The target is Coil containing protein from unclassified Caudoviricetes, possibly a single domain of it: MSKEYTTEFVAGLLIRRQIRNALDCLIFRGEDITYHENRGWIDSTFTLKGNRTIVRAVFNTLQQHFE

The starting binder is a nanobody (VHH): QWQLVESGGGLVQAGGSLRLSCTASGFDIDLNIMGWYRQTAGNEREWVAFINRNGYIEYADSVKGRFTISRDNAKNTVYLQMNSLKPEDTAVYYCATFERAGGPFKRYRMYWGQGTPVTVSS

In silico complex, binder last:
Amino acid sequence: MSKEYTTEFVAGLLIRRQIRNALDCLIFRGEDITYHENRGWIDSTFTLKGNRTIVRAVFNTLQQHFE
Amino acid sequence: QWQLVESGGGLVQAGGSLRLSCTASGFDIDLNIMGWYRQTAGNEREWVAFINRNGYIEYADSVKGRFTISRDNAKNTVYLQMNSLKPEDTAVYYCATFERAGGPFKRYRMYWGQGTPVTVSS
Repeated sequence: MSKEYTTEFVAGLLIRRQIRNALDCLIFRGEDITYHENRGWIDSTFTLKGNRTIVRAVFNTLQQHFE
Repeated sequence: QWQLVESGGGLVQAGGSLRLSCTASGFDIDLNIMGWYRQTAGNEREWVAFINRNGYIEYADSVKGRFTISRDNAKNTVYLQMNSLKPEDTAVYYCATFERAGGPFKRYRMYWGQGTPVTVSS
């Protein structure tokens, strides 16, 4: 039984579209992840869920790229 | 009910061109991730190109510069223009999309068309 890992992060107006694009790309390429974007006025809260190894790798990549 | 119907495959000489079409029903293509996968004999399906809701486009390295994905929202149709075709592009090409099943954190459900075969002869 694999446990799903969840992480959250906030992205501002300037980068949330780019994060959406990156996540959609990973999903289409076949990464076994899901996400939800709760859009606010000036930012979005992204919740990323999936296998622990994959989610941690994706989160680190996003953080490094959009630091 | 979501359906995808591919067309436009066939036999073409190396260096030639083909345009694949994928007409969707049951949903709007501009609200979804849309794209193409292909499967060569004896191999798993591999992604080729996609376009997302933002209009963001990416290509697999093997086809970049030769293939162009586009969409016509009025016809609810996604296209794959394939130029400078090589024998290694021989495959069954599938239109694909993802639907979120049962809630915001449920896994996406992948939908495929029937596939359209493309053969590139040398």

All structures and binding effects described here come from prediction rather than measurement.

Introduced into the starting design, G35N and F105W produce a large loss in predicted binding. Binder Gly35 originally just grazes target Phe28, while binder Phe105, in CDR3, rests against target His36, Thr47 and Lys49. The variant cannot be placed reliably on the target. Either larger side chain might crowd the interface, but their effects cannot be separated.

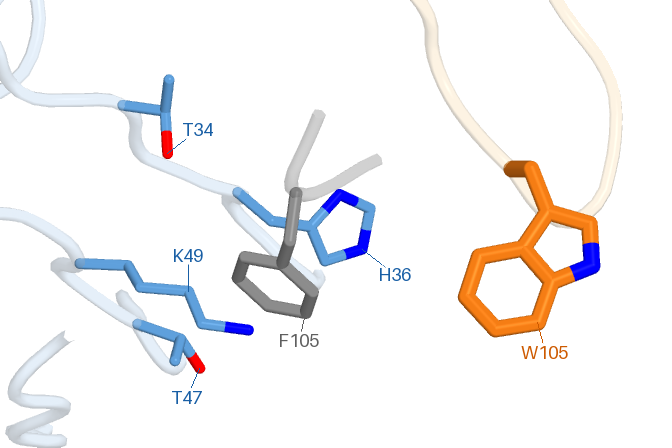
F105W laid onto the earlier pose near target Thr34, His36, Thr47 and Lys49, with the old side chain gray, the new one orange and target residues blue. These views use one predicted model apiece and draw its polar contacts as dashes; only those that persist from model to model count as bonds in the text.

If N54D and F105Y are applied to the starting design, predicted binding goes up, and this variant becomes the current lead. In CDR2, Asn54 contacts target Arg17 and hydrogen-bonds to Arg20 and Asn21; the aspartate instead forms a salt bridge with Arg20. Binder Tyr105 stays against target His36 and Thr47 and adds a hydrogen bond from its backbone to Thr34. An acid plausibly suits this basic stretch of helix, although either substitution could supply the gain.

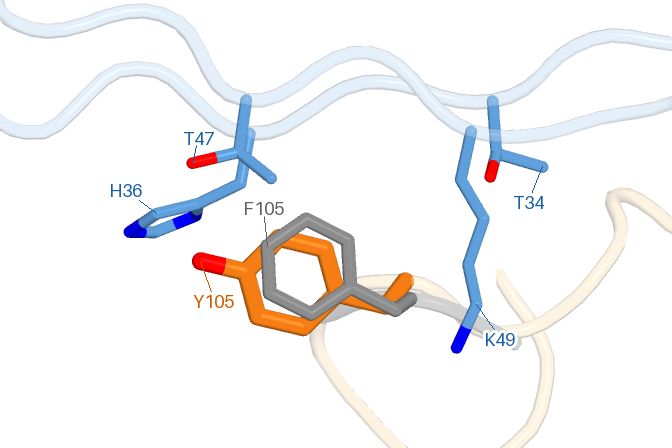
F105Y beside target Thr34, His36, Thr47 and Lys49.

Once F50Y and A96E are made, the modelled interaction is severely undermined. In the current lead, binder Phe50 lies against target Asp24, Cys25 and Phe28, and binder Ala96 also meets Phe28. No dependable arrangement emerges for the variant. Burying a carboxylate beside an aromatic ring could be costly, as could forcing a hydroxyl into a snug contact.

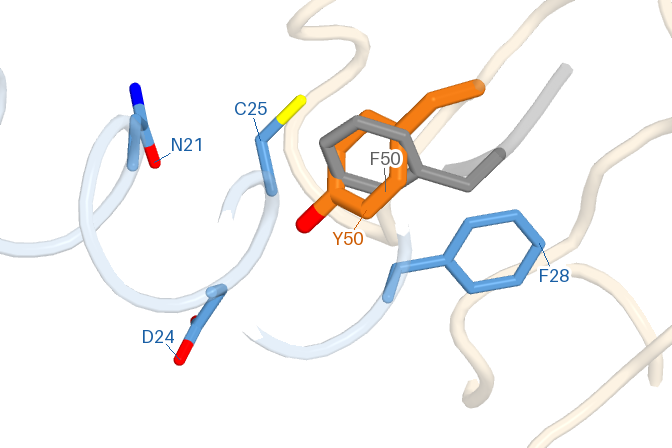
F50Y with target Asn21, Asp24, Cys25 and Phe28.

In the variant carrying D54T, P104N and Y105F, the binder's predicted hold on the target is weaker. Binder Thr54 exchanges the salt bridge to target Arg20 for a hydrogen bond to Asn21. Binder Asn104 meets target His36 as proline did, and Phe105 resumes its original contacts. The lost charge pair is a reasonable suspect, though it is not tested alone.

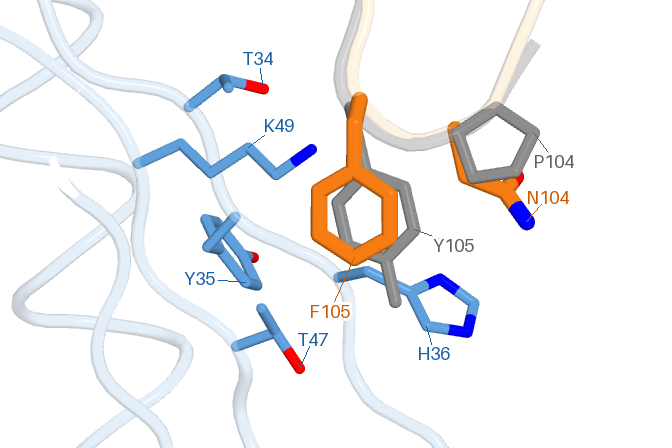
Y105F and P104N with target Thr34, Tyr35, His36, Thr47 and Lys49.

P104Y is favorable for predicted binding and joins the current lead. Proline at this CDR3 position reaches only target His36, whereas tyrosine spreads over Thr34, Tyr35, His36 and Lys49. Nearby contacts adjust, with binder Arg107 settling against target Ile33 and Thr34. The gain belongs to this single substitution, perhaps because a broad ring covers the target's strands better than compact proline does.

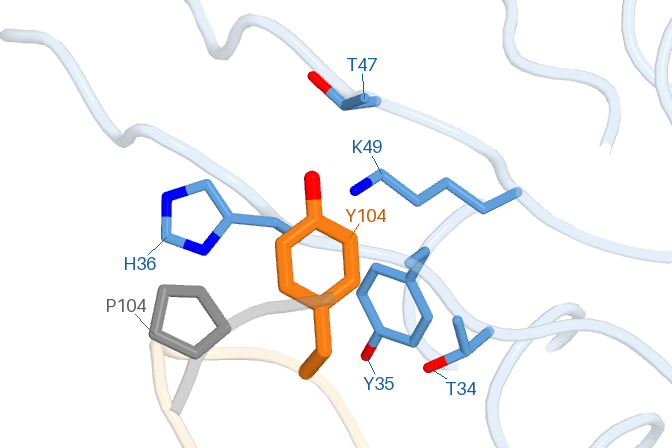
P104Y with target Thr34, Tyr35, His36, Thr47 and Lys49.

Introduced into the current lead, R107T and M110F produce a loss in computed binding. Binder Arg107 lies along target Asp32, Ile33 and Thr34 and pairs with the charge of Asp32; threonine here makes no lasting contact. Binder residue 110 only brushes target Phe28, whether methionine or phenylalanine. The binder also shifts, and its Tyr104 leaves target Thr34 and Tyr35, so the loss has several possible sources.

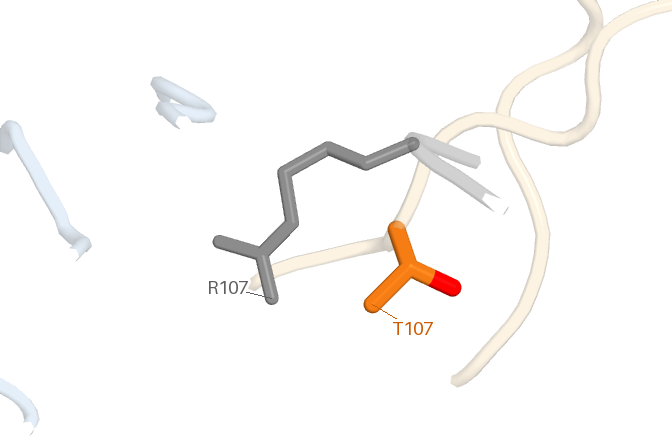
R107T with the old binder laid onto the new pose and no target residue near enough to draw.

If Y56W and G102T are applied, binding is expected to go down. Binder residue 56 contacts target Asn21 with either ring, and Thr102 gives up glycine's marginal contact with target His36. These small local differences explain little. Binder Tyr104 again loses target Thr34 and Tyr35, which may indicate a disturbed CDR3 loop.

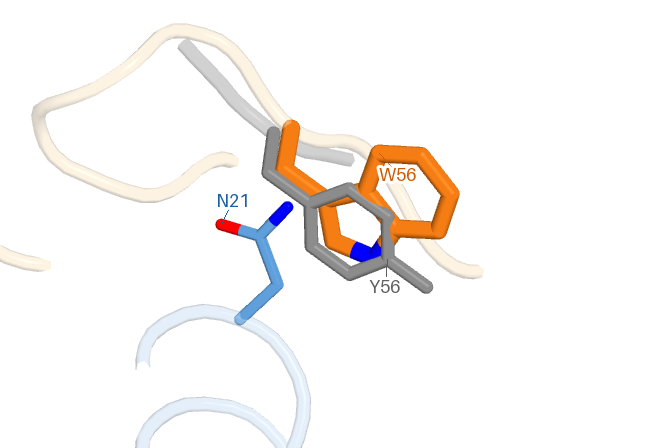
Y56W beside target Asn21.

Once I33Y and N52T are made, the predicted interaction is greatly weakened. Binder Ile33, in CDR1, sits against target Asp24, Ile27 and Phe28; tyrosine adds a hydrogen bond to Asp24 but loses Ile27. Binder Asn52 hydrogen-bonds to target Asn21 and Asp24, whereas threonine merely touches Asn21. The binder moves, and its framework residues Tyr37 and Trp47 no longer press against target Phe28. New polar contacts apparently fail to compensate for loosening the enclosure around that ring.

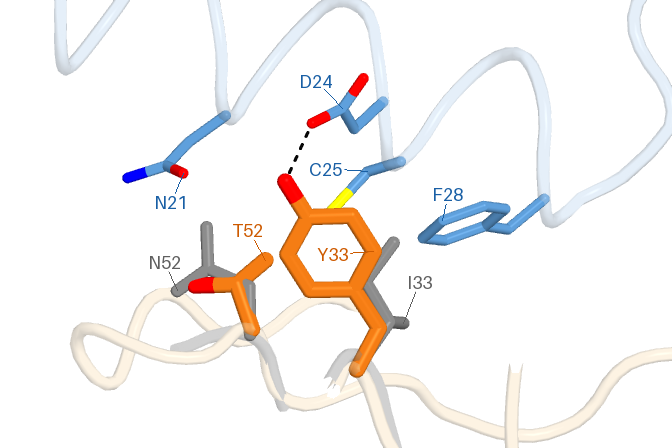
I33Y and N52T near target Asn21, Asp24, Cys25 and Phe28, with the old binder laid onto the new pose.

In the M34F and Y56A variant, the modelled hold on the target is much weaker. Binder residue 34 remains at the fringe of target Phe28, and binder Ala56 still reaches target Asn21. Elsewhere, binder Ile33 loses target Ile27, and binder Asn52 fits less closely against target Asp24. Removing the tyrosine ring or enlarging residue 34, which usually faces the nanobody core, could unsettle these neighbors.

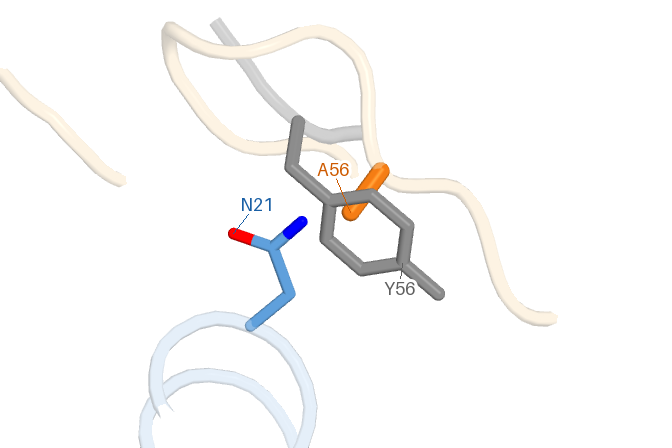
Y56A beside target Asn21.

R107T alone is roughly neutral for predicted binding and is not retained. The arginine's contacts, including the salt bridge with target Asp32, give way to a threonine contact with target Ile27. That bridge therefore seems dispensable in this setting, and the earlier loss with R107T and M110F probably reflects M110F or the combination.

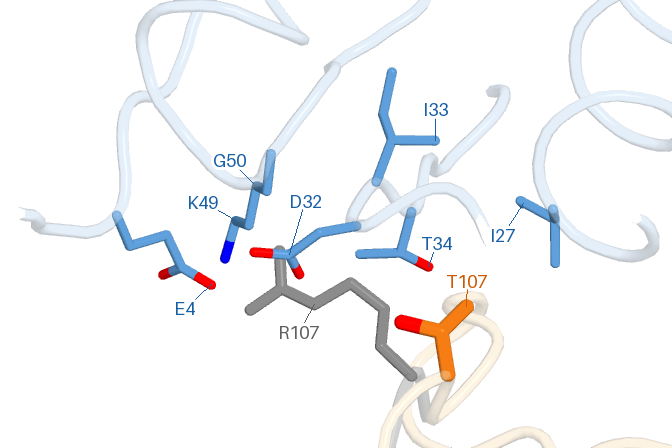
R107T with target Glu4, Ile27, Asp32, Ile33, Thr34, Lys49 and Gly50.

Introduced together, I33M and G102D produce essentially no net change in computed binding, leaving the current lead in place. Binder Met33 meets target Asp24, Ile27 and Phe28 just as isoleucine does, suggesting that a flexible hydrophobic chain can fill the same role. Binder Asp102 has no persistent partner on the target.

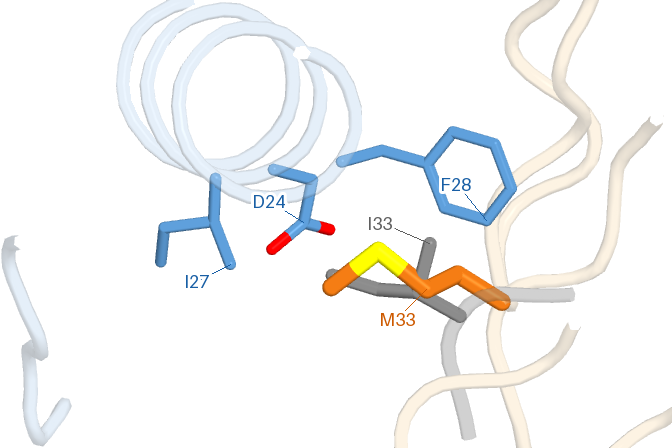
I33M with target Asp24, Ile27 and Phe28.

If I29V, F98V and K106S are applied, predicted binding rises, and all three enter the current lead. Binder residue 29 stays out of contact, while the smaller Val98 preserves phenylalanine's contacts with target Ile27 and Phe28. Binder Ser106 hydrogen-bonds through its backbone to target Thr34, where lysine had no stable contact, and binder Tyr108 gains target Ile27. Smaller side chains may let CDR3 seat better, even though its Tyr104 withdraws from target Thr34 and Tyr35.

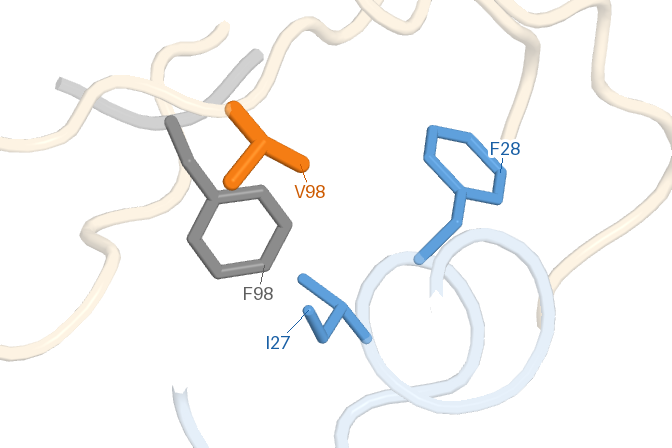
F98V beside target Ile27 and Phe28.

Once Y56N and Y104H are made, the computed interaction is undermined. Binder Asn56 still touches target Asn21, and binder His104 keeps the contact with target His36 while adding a hydrogen bond to it. Binder Arg107 loses its bridge to target Asp32, but that bridge appeared dispensable earlier. The contacts offer no clear explanation, although both replacements have less surface than tyrosine.

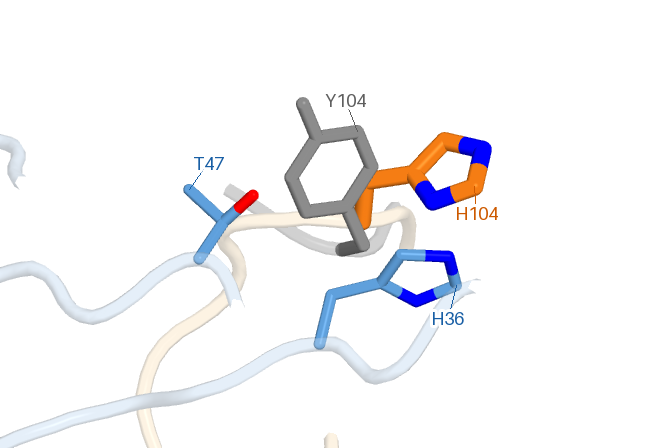
Y104H with target His36 and Thr47.

In the variant combining G35S, Y105D and R107A, the predicted hold is far weaker. In the current lead, binder Tyr105 leans on target Lys49, and binder Arg107 forms salt bridges with target Glu4 and Asp32. The variant yields no trustworthy complex. A more negative loop might be repelled by those acids, or a side chain at binder position 35 might intrude on target Phe28.

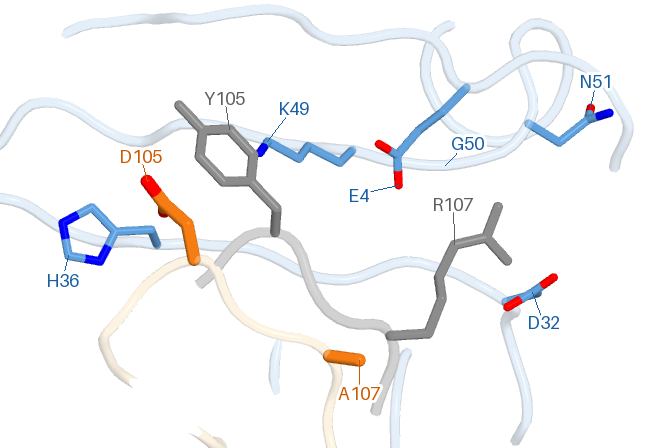
Y105D and R107A with target Glu4, Asp32, His36, Lys49, Gly50 and Asn51.

The pair A96F and R107Y is strongly unfavorable for modelled binding. Binder Phe96 still contacts target Phe28, but binder Met110 no longer does, which hints at crowding around the ring. Binder Tyr107 forfeits the salt bridges to target Glu4 and Asp32 and finds no stable replacement. Either change could contribute.

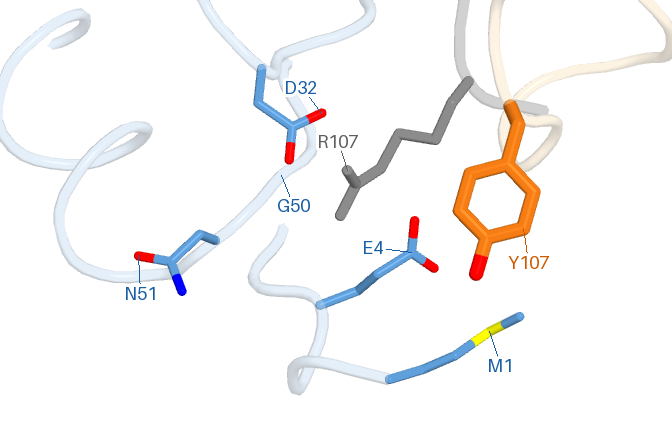
R107Y with target Met1, Glu4, Asp32, Gly50 and Asn51.

Introduced into the current lead, R100E and Y108R produce a gain in predicted binding, and both are kept. Binder Glu100 gives up the arginine's hydrogen bonds to target Thr34 and the Tyr35 backbone. Binder Arg108 trades tyrosine's contacts with target Ile27, Thr34 and Tyr35 for a salt bridge to Asp32.

The binder also repositions: its Arg107 releases target Glu4 and the bridge to Asp32, its Arg53 pairs with target Glu37, and its Tyr105 bonds backbone to backbone with target Tyr35. The benefit may come from this reorganization along the strand, despite binder Arg53 approaching the like charge of target Arg20.

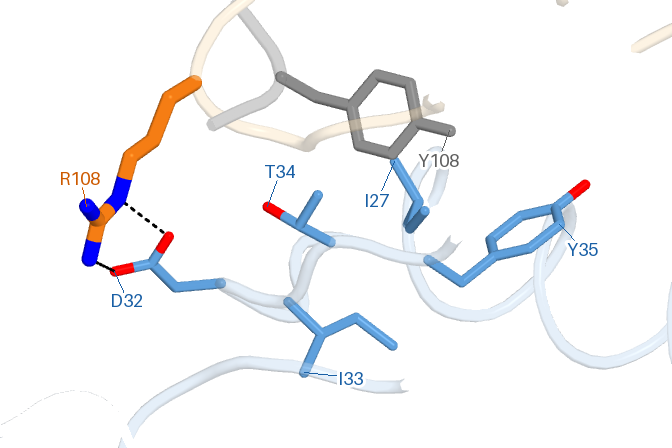
Y108R with target Ile27, Asp32, Ile33, Thr34 and Tyr35.

If D28T and R107P are applied, binding is predicted to fall, and neither is kept. Binder residue 28 has no regular target contact in either form. Binder Arg107, however, now lies along target Gly30, Glu31 and Asp32 and hydrogen-bonds to the backbones of target Ile27, Phe28 and Ile33. Proline keeps some surface contact but lacks both the guanidinium group and the backbone NH, so the missing hydrogen bonds are a likely cause. The bridge from binder Arg53 to target Glu37 also disappears.

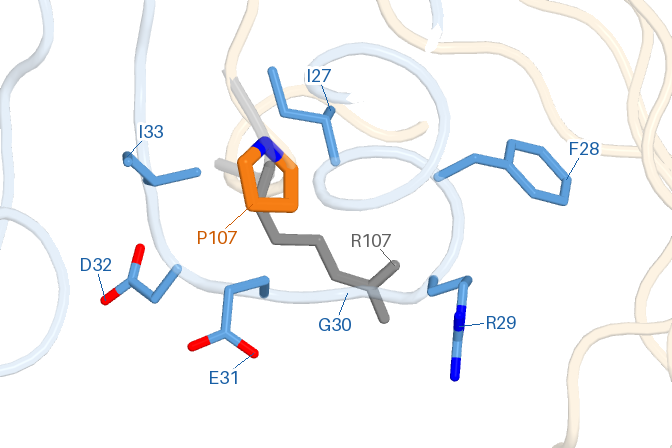
R107P with the target segment from Ile27 to Ile33.

The best design overall carries I29V, N54D, F98V, R100E, P104Y, F105Y, K106S and Y108R. It is predicted to bind far better than the starting design, with a confidently modelled interface.

Its sequence is: QWQLVESGGGLVQAGGSLRLSCTASGFDVDLNIMGWYRQTAGNEREWVAFINRDGYIEYADSVKGRFTISRDNAKNTVYLQMNSLKPEDTAVYYCATVEEAGGYYSRRRMYWGQGTPVTVSS

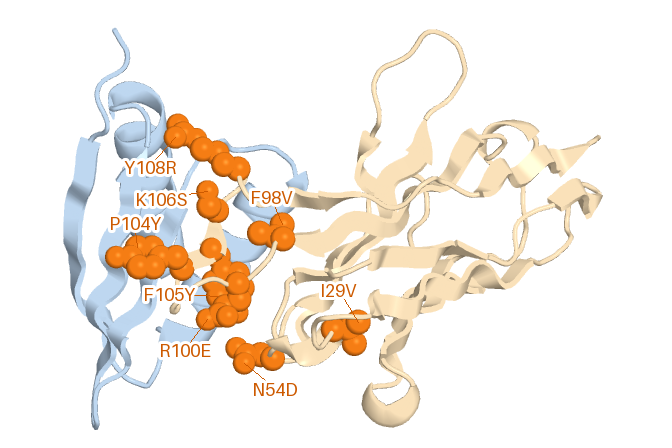
The final complex, with the target pale blue, the binder pale orange and side chains that differ from the start shown as orange spheres.

The predictions favor a close, largely hydrophobic enclosure for target Phe28, built from binder Ile33, Tyr37, Trp47, Phe50, Ala96 and Met110, with Val98 against neighboring target Ile27. Methionine appears acceptable at binder position 33. Binder Gly35 and Ala96 are best left small: every variant enlarging either fares much worse, although each also carries other substitutions.

Along the target helix, the predictions favor hydrogen bonding from binder Asn52 to target Asn21 and Asp24, tyrosine at binder position 56, and an acid at position 54 to pair with target Arg20 and the nearby strand's Arg39. In CDR3, they favor tyrosines at 104 and 105 against target His36 and Tyr35, a small polar residue at 106 beside target Thr34, and arginines at 107 and 108 facing the acidic loop around target Asp32. Of the gains, only P104Y is established individually. The changes to avoid are added bulk or charge around target Phe28, loss of the CDR2 polar pairings, and removal of hydrogen-bond donors at binder position 107, which seems replaceable in an earlier pose but is closely engaged in the final one.